A tryptophan in one of the target's strands marks an edge of the site, which runs across neighbouring strands to a short helix and the tail of the chain. The target is a DUF3887 domain-containing protein from Prevotellaceae, possibly just one domain of it, and the binder is a helical minibinder of 85 residues. All structures and outcomes here come from prediction, and none has been measured.

Target sequence: MHMLNTLAIGACVAFATMTAFSSCGDSHTAKSYAKEFMEGQMARADVDYITWSPLDSTKHLTDSALQVMRATAKKTRLVKPGTTYQAPTAKLNFISLRYAIDKDTLMATFYLDDKLTGIVGVKANPVVKP

Starting binder: SLKEKQIKLLKKYLKFLKENKIKLENGDREARKKVVDFNFEIPPIVNKLSDKYNDLWVKEYEFFESVDEKIKFVEKVIKELEAEL

Here is the predicted structure of the unmutated complex.
Amino acid sequence: MHMLNTLAIGACVAFATMTAFSSCGDSHTAKSYAKEFMEGQMARADVDYITWSPLDSTKHLTDSALQVMRATAKKTRLVKPGTTYQAPTAKLNFISLRYAIDKDTLMATFYLDDKLTGIVGVKANPVVKP
Amino acid sequence: SLKEKQIKLLKKYLKFLKENKIKLENGDREARKKVVDFNFEIPPIVNKLSDKYNDLWVKEYEFFESVDEKIKFVEKVIKELEAEL
């Protein structure tokens, strides 16, 4: 059985009927929402995108934790004061971005709803304030 | 196991934080870059462990004002994970 090898040539090419195919297209969708959110709600349009993590999912982000995440992002000015979010679902997708502003390397983790229709939360994982 | 992999990674991170505390406090760019590297590896695993560890990470890790508070938190998580082995 030798039918598989042609798929290594194209980036996110269709594999026959596998969940992994959805993950490839879903990763592109998640990155697009994260970039839009970053440039709009975080006002970070002039950044160097360095590395994206693989898209992954969790059922372990509680509504209480998400409320804290949203409050933290506002308090630390990671997001604009009027930022609105997509409503959460029980399963959330998440993806992380390593980016640079000037000489500083930074990161953010974006959480999305199960159907990938928008950003439900963002966190920066800072070390210490400069 | 996932817990053992997480403990190993957290111990590496703990050692790094202790050895580079002064550099991190002074805003050293190379040290901060390595923190980003760890934060790329640690959260995917934490997010998969349980509500408890994800909640701890979200609620406590993001707001530390000092490297010492971060060290204490990482030590706490390691101790709790080891107790569950």

Each variant is built on the best design so far, the incumbent, and compared with it. Edits always name binder residues.

How does Arg29Lys/Phe40Trp change predicted binding? On the binder's second helix, Arg29 lies against target Lys103 and forms a salt bridge with Asp104. Phe40 rests on target Thr51, Trp52, Ser53, Ser96, Leu97, Arg98 and Met107.

Result: It erodes predicted binding sharply. Lys29 only grazes the target and loses the salt bridge, while Trp40 keeps the same neighbours. The shorter lysine may lack reach, or the larger ring may fit poorly.

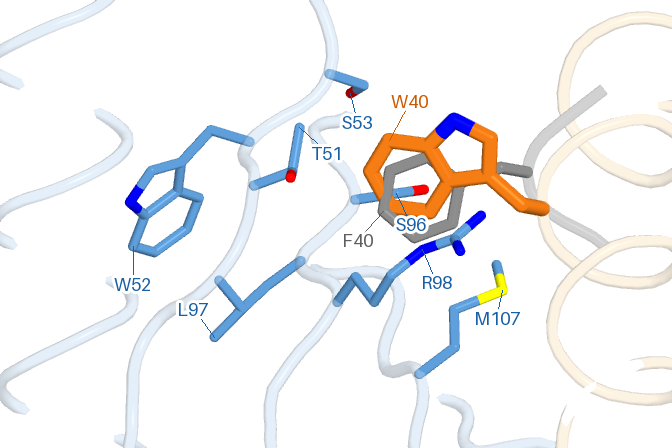
Phe40Trp among target Trp52, Ser96, Arg98 and Met107, with the old side chain gray, the new one orange and target residues blue. Here and below, any dashes link polar atoms that lie close in one sampled model; only those that persist from model to model count as bonds in the text.

Is the binder predicted to bind better with Arg29Gln/Lys33Arg? Arg29 pairs with target Asp104, and Lys33, one turn along, leans on target Thr105.

Result: No, far worse, and the binder finds no reliable placement. Glutamine cannot form the salt bridge, a plausible cost, though Arg33 may contribute too.

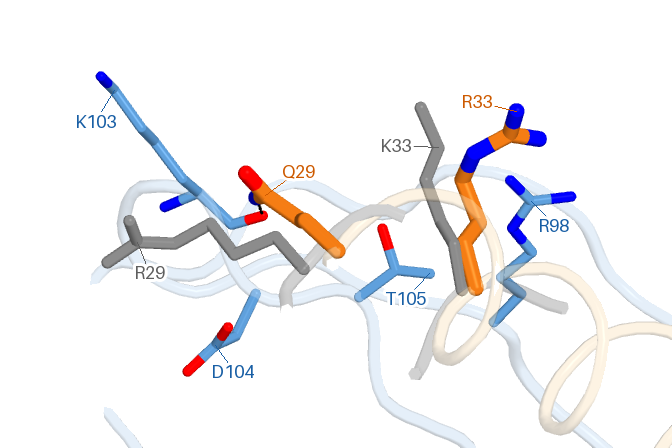
Arg29Gln/Lys33Arg near target Lys103, Asp104 and Thr105.

Does Asn39Asp leave the predicted affinity intact? Asn39, on the second helix, touches target Asn125 and hydrogen bonds to its backbone.

Result: No, predicted affinity actually increases, and this variant becomes the incumbent. Asp39 gives up the hydrogen bond but touches target Met107 as well as Asn125. Elsewhere, binder Glu62 gains a salt bridge with target Lys123, Val58 reaches target Val68, and Tyr61 meets target Pro126. The benefit may come from a better seating of the whole binder.

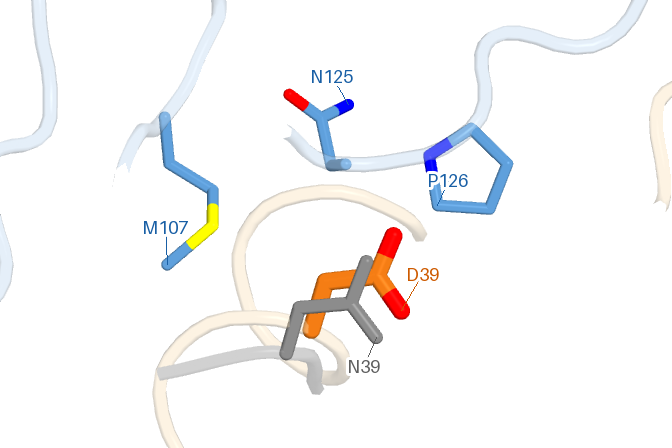
Asn39Asp beside target Met107, Asn125 and Pro126.

What does Asn47Asp/Asp55Glu do to modelled binding? Asn47, late in the second helix, touches target Phe94 and hydrogen bonds with Thr58 and Tyr111. Asp55, on the third helix, hydrogen bonds to target Thr62.

Result: Modelled binding falls steeply. The hydrogen bonds survive and Asp47 adds a salt bridge with target Lys123, but binder Val67 and Lys70 lose contacts with the target's tail. Burying a charge beside aromatic rings may cost more than the bridge returns, though the longer Glu55 could also be responsible.

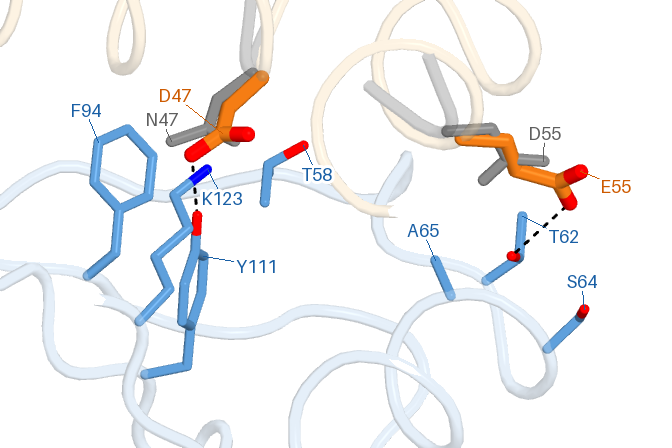
Asn47Asp/Asp55Glu with target Thr58, Thr62, Phe94, Tyr111 and Lys123.

Should the binder hold the target better with Val58Ile? Val58, on the third helix, sits against Ala65, Val68 and Met69 of the target's helix.

Result: No, it is predicted to do far worse, with no dependable binding arrangement. Isoleucine adds just one carbon, and the contacts do not explain so large a loss.

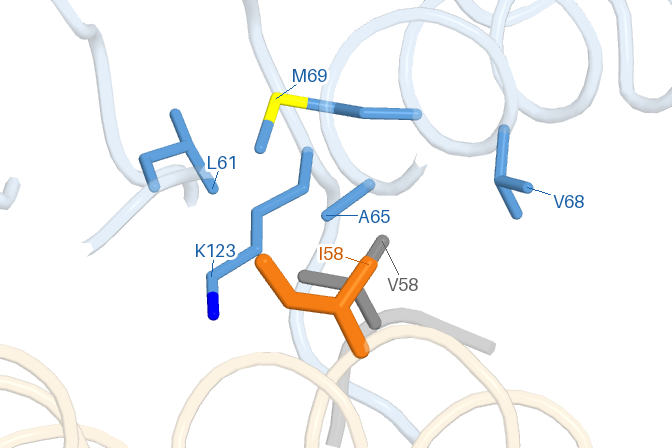
Val58Ile facing target Ala65, Val68 and Met69.

Does the computed affinity survive Arg32Ile? Arg32, on the second helix, only brushes target Val127 and Val128.

Result: No, computed affinity drops a long way. Ile32 settles against Val127, but binder Tyr61 leaves target Pro126 and Glu65 loses its hold on target Lys129. The new hydrophobic contact may come at the expense of others along the tail.

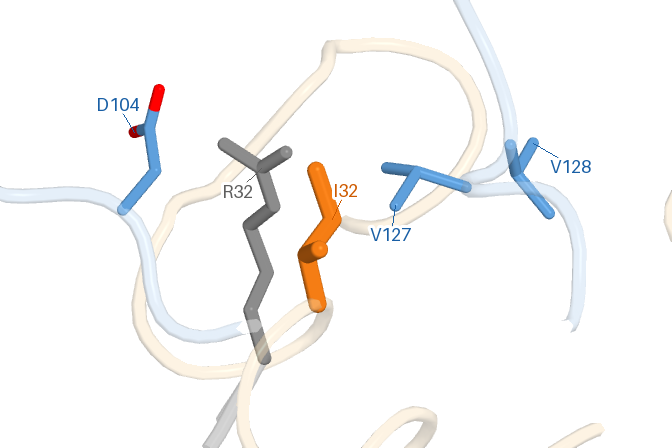
Arg32Ile near target Asp104, Val127 and Val128.

How is Leu24Met/Pro43Arg expected to change binding? Leu24, on the first helix, grazes target Val128. Pro43, within the second helix, has no consistent partner.

Result: Expected binding is greatly eroded, and no trustworthy complex emerges. Arginine would bring bulk and positive charge near target Lys123, a likely penalty, although Met24 cannot be ruled out.

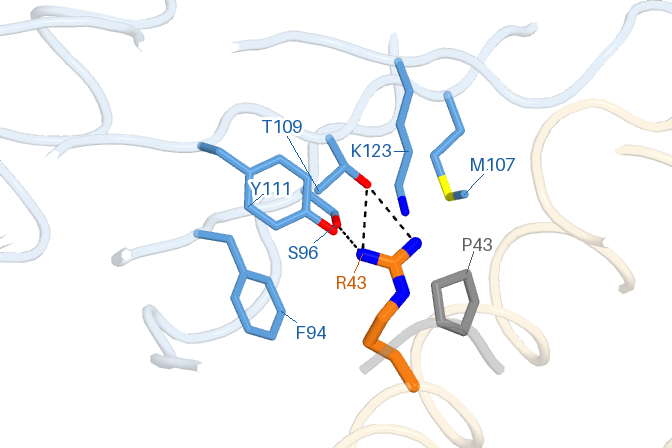
Pro43Arg facing target Met107, Thr109, Tyr111 and Lys123.

Does the binder bind better in the model with Val58Ile/Glu62Gln? Val58 touches target Ala65, Val68 and Met69. Glu62, a turn further along the third helix, forms a salt bridge with target Lys123.

Result: Yes, modelled binding is better, and both edits join the incumbent. Ile58 keeps the same partners, while Gln62 trades the salt bridge for a hydrogen bond to the backbone of target Ala124. Since Val58Ile alone fared badly, Gln62 makes the difference in this pairing, perhaps by anchoring the helix where isoleucine fits. Its effect beside valine is untested.

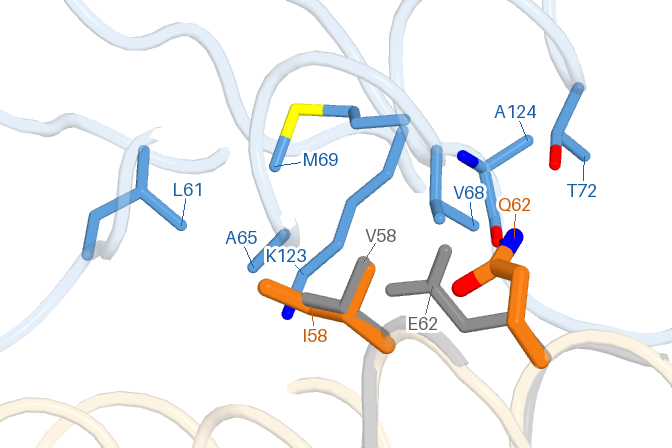
Val58Ile/Glu62Gln with target Ala65, Val68, Met69, Lys123 and Ala124.

Is predicted affinity preserved with Glu65Ala? Glu65, in the loop after the third helix, engages target Lys129 through a salt bridge and a hydrogen bond between backbones.

Result: No, predicted affinity drops heavily. The backbone bond stays, but the salt bridge goes, as do the contacts of binder Gln62 with target Ala124 and binder Val67 with target Val128. The glutamate probably helps pin the tail in place.

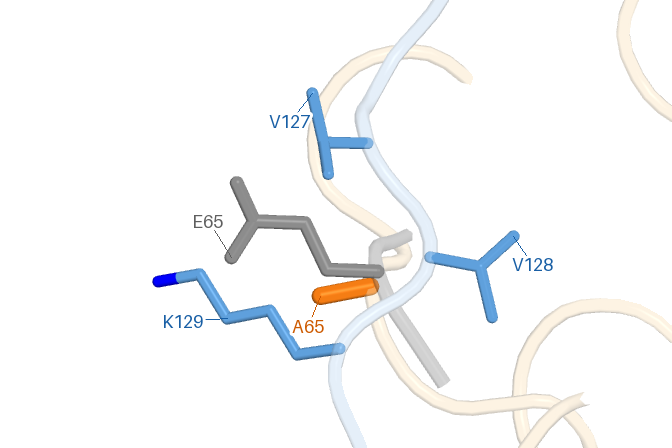
Glu65Ala beside target Val127, Val128 and Lys129.

What happens to computed binding with Asp37Tyr? Asp37, on the second helix, forms a salt bridge with target Arg98.

Result: Computed binding suffers badly, and the binder's position becomes uncertain. A bulky neutral ring cannot replace the charge pairing, which may also position Arg98 beside binder Phe40.

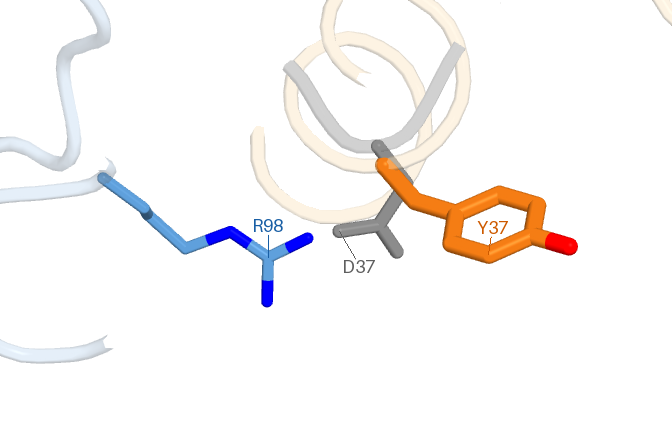
Asp37Tyr near target Arg98, with the variant laid onto the earlier design's pose.

Is binding predicted to improve with Phe40Arg? Phe40 covers target Thr51, Ser53, Ser96, Leu97, Arg98 and Met107.

Result: No, the prediction is far worse, with no convincing placement on the target. Arginine likely sacrifices the ring's broad packing while setting a positive charge next to Arg98.

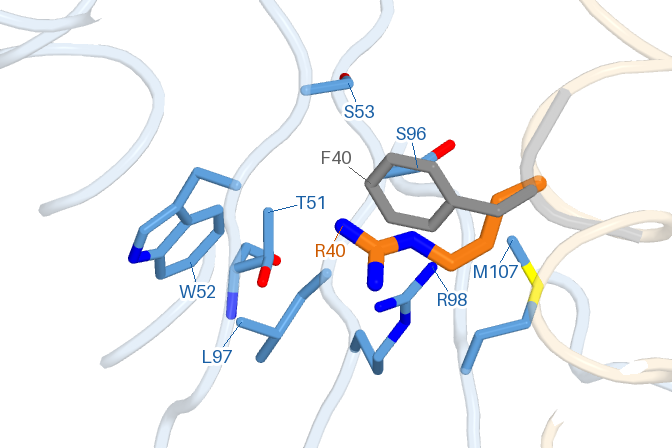
Phe40Arg among target Trp52, Ser96, Arg98 and Met107, with the variant laid onto the earlier design's pose.

Does Glu25Asp/Asp39Phe leave the modelled affinity intact? Glu25, on the first helix, just skims target Pro130. Asp39 touches target Met107 and Asn125.

Result: No, modelled affinity is much lower. Asp25 has no lasting contact, and Phe39 keeps Met107 but loses Asn125. Binder Ile58 also leaves target Met69, and Gln62 loses its bond to target Ala124. The large ring may unseat the binder, though its effect is not isolated.

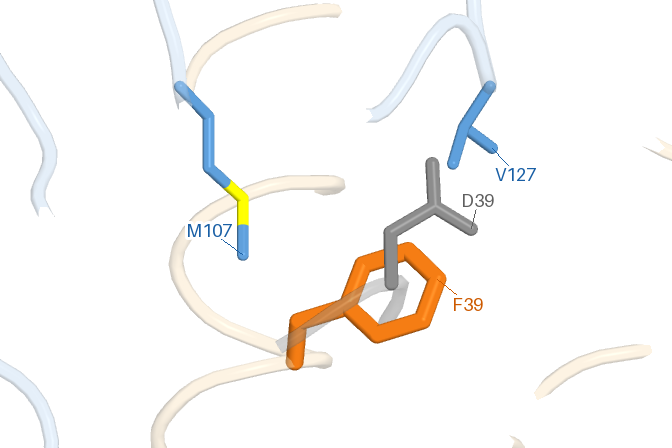
Asp39Phe near target Met107 and Val127, with the old binder laid onto the new pose.

How does Val36Met/Asp51Gln alter predicted binding? Val36, on the second helix, rests on target Thr105 and Met107. Asp51, early in the third, touches target Thr62 and hydrogen bonds with His60.

Result: It weakens predicted binding greatly. Met36 extends to target Leu106 and Val127, but Gln51 loses the bonds to His60, and binder Asp39 leaves target Asn125. The missing His60 anchor or crowding by methionine could each explain the fall.

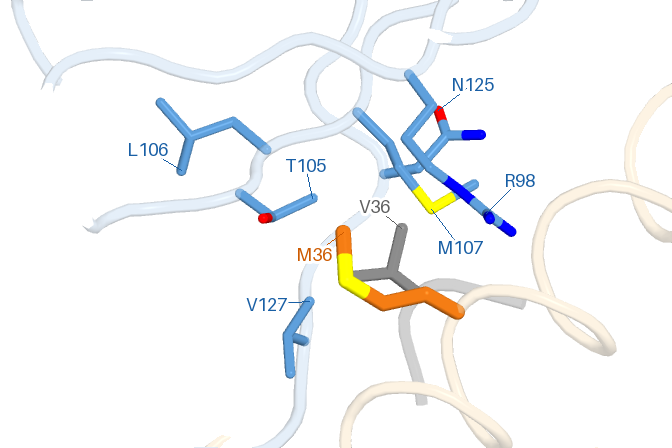
Val36Met among target Arg98, Thr105, Leu106, Met107 and Val127.

Is the binder expected to bind better with Pro43Glu? Pro43 faces the target's strands without making steady contact.

Result: Yes, predicted binding is better, and the edit is carried forward. Glu43 lies on target Met107, hydrogen bonds to Thr109 and forms a salt bridge with Lys123, left unpaired since Glu62Gln. Charge matching is a likely reason, consistent with the poor showing of the Arg43 variant. Removing proline may also steady the helix.

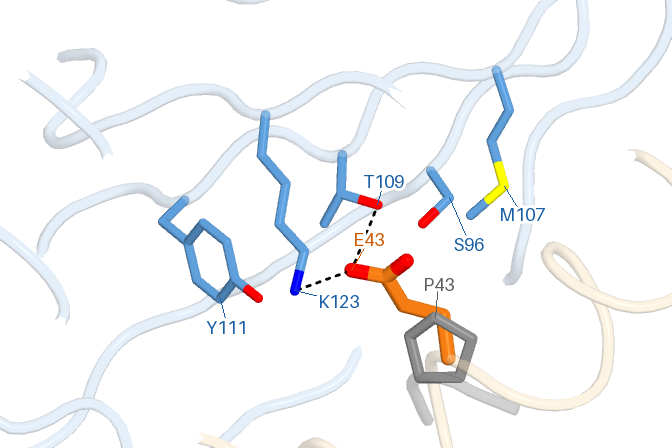
Pro43Glu with target Met107, Thr109 and Lys123.

Does the computed affinity hold with Phe64Ile? Phe64, in the loop after the third helix, makes only glancing contact with target Pro126.

Result: Yes, computed affinity is about the same, and the incumbent stays. Ile64 grazes target Val127 instead. Binder Lys70 loses its bond to target Pro126, while Val36 gains target Leu106. This position seems peripheral enough to accept either hydrophobic residue.

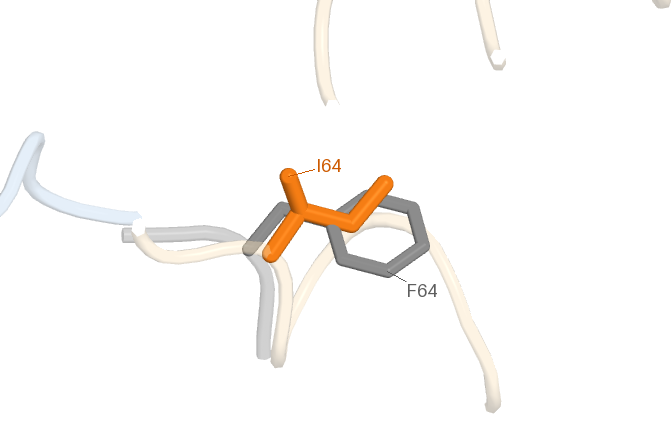
Phe64Ile, with no target residue close enough to be drawn.

What is the predicted effect of Arg32Pro/Phe63Leu? In the incumbent, Arg32 now forms a salt bridge with target Asp104. Phe63, ending the third helix, rests on target Thr72.

Result: It erodes predicted binding. Pro32 makes no stable contact, binder Arg29 and Lys33 lose their partners too, and Leu63 scarcely reaches Thr72. Proline may distort this stretch of helix, and the smaller leucine may add to the loss.

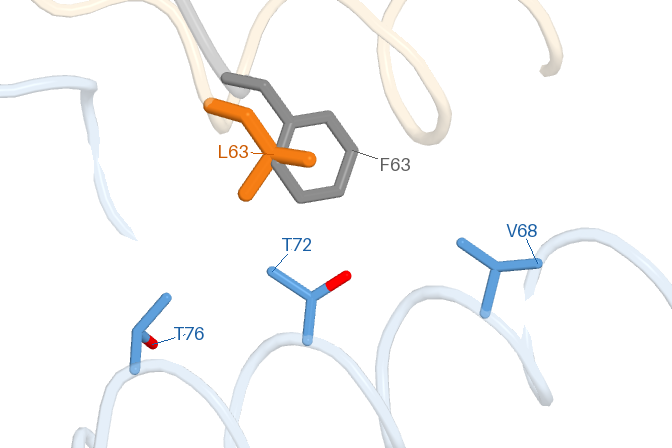
Phe63Leu near target Val68, Thr72 and Thr76.

Does modelled binding get better with Tyr61Phe/Gln62Asn? On the third helix, Tyr61 touches target Pro126, and Gln62 hydrogen bonds to the backbone of target Ala124.

Result: No, modelled binding is worse, and the binder shifts. Phe61 moves onto target Leu61, Ala65, Val68, Met69 and Lys123, while Asn62 bonds to target Thr72. Binder Lys48 loses target Asp56, Ser57 and Phe94. Asparagine may be too short for the old bond, or the ring, without its hydroxyl, may draw the helix toward hydrophobic partners.

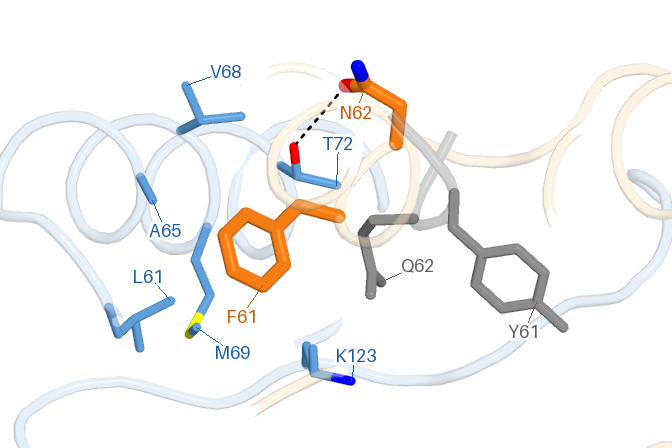
Tyr61Phe/Gln62Asn near target Leu61, Val68, Met69, Thr72 and Lys123, with the old binder laid onto the new pose.

The best design carries Asn39Asp/Pro43Glu/Val58Ile/Glu62Gln. It is predicted to bind far better than the start, with a confidently modelled interface.

Final binder: SLKEKQIKLLKKYLKFLKENKIKLENGDREARKKVVDFDFEIEPIVNKLSDKYNDLWIKEYQFFESVDEKIKFVEKVIKELEAEL

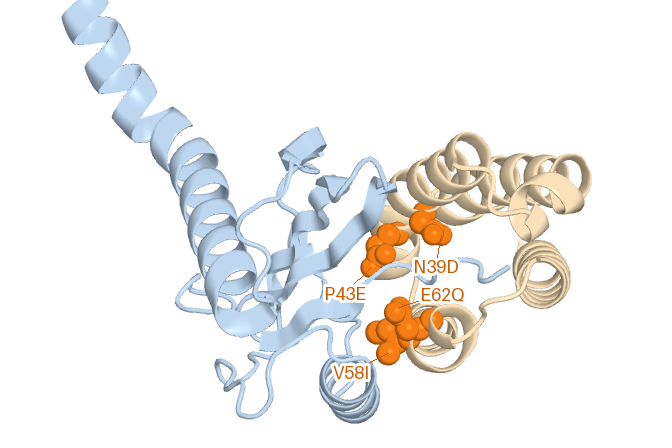
The final complex, with the target pale blue, the binder pale orange and side chains that differ from the start as orange spheres.

Against the target's strands, the predictions favor phenylalanine at binder position 40, with acidic residues around it: Asp37 for target Arg98, the compact Asp39 by target Asn125, and Glu43 for target Lys123. Binder Arg29 and Arg32 supply the opposite charge for target Asp104. Variants that keep binder Asn47 against target Tyr111 and Asp51 against target His60 fare better, though neither position was changed alone.

Along the target's helix and tail, the predictions favor binder Ile58 when accompanied by Gln62, whose amide reaches the backbone of target Ala124, and an acidic Glu65 for target Lys129. Binder position 64 tolerates a hydrophobic swap. They disfavor removing the charges at binder positions 32, 37 and 65 and placing arginine at 40. Less certainly, they argue against arginine at 43 and bulkier residues at 36, 39 and 40. An added contact is worth little in these models if the binder loses its hold elsewhere.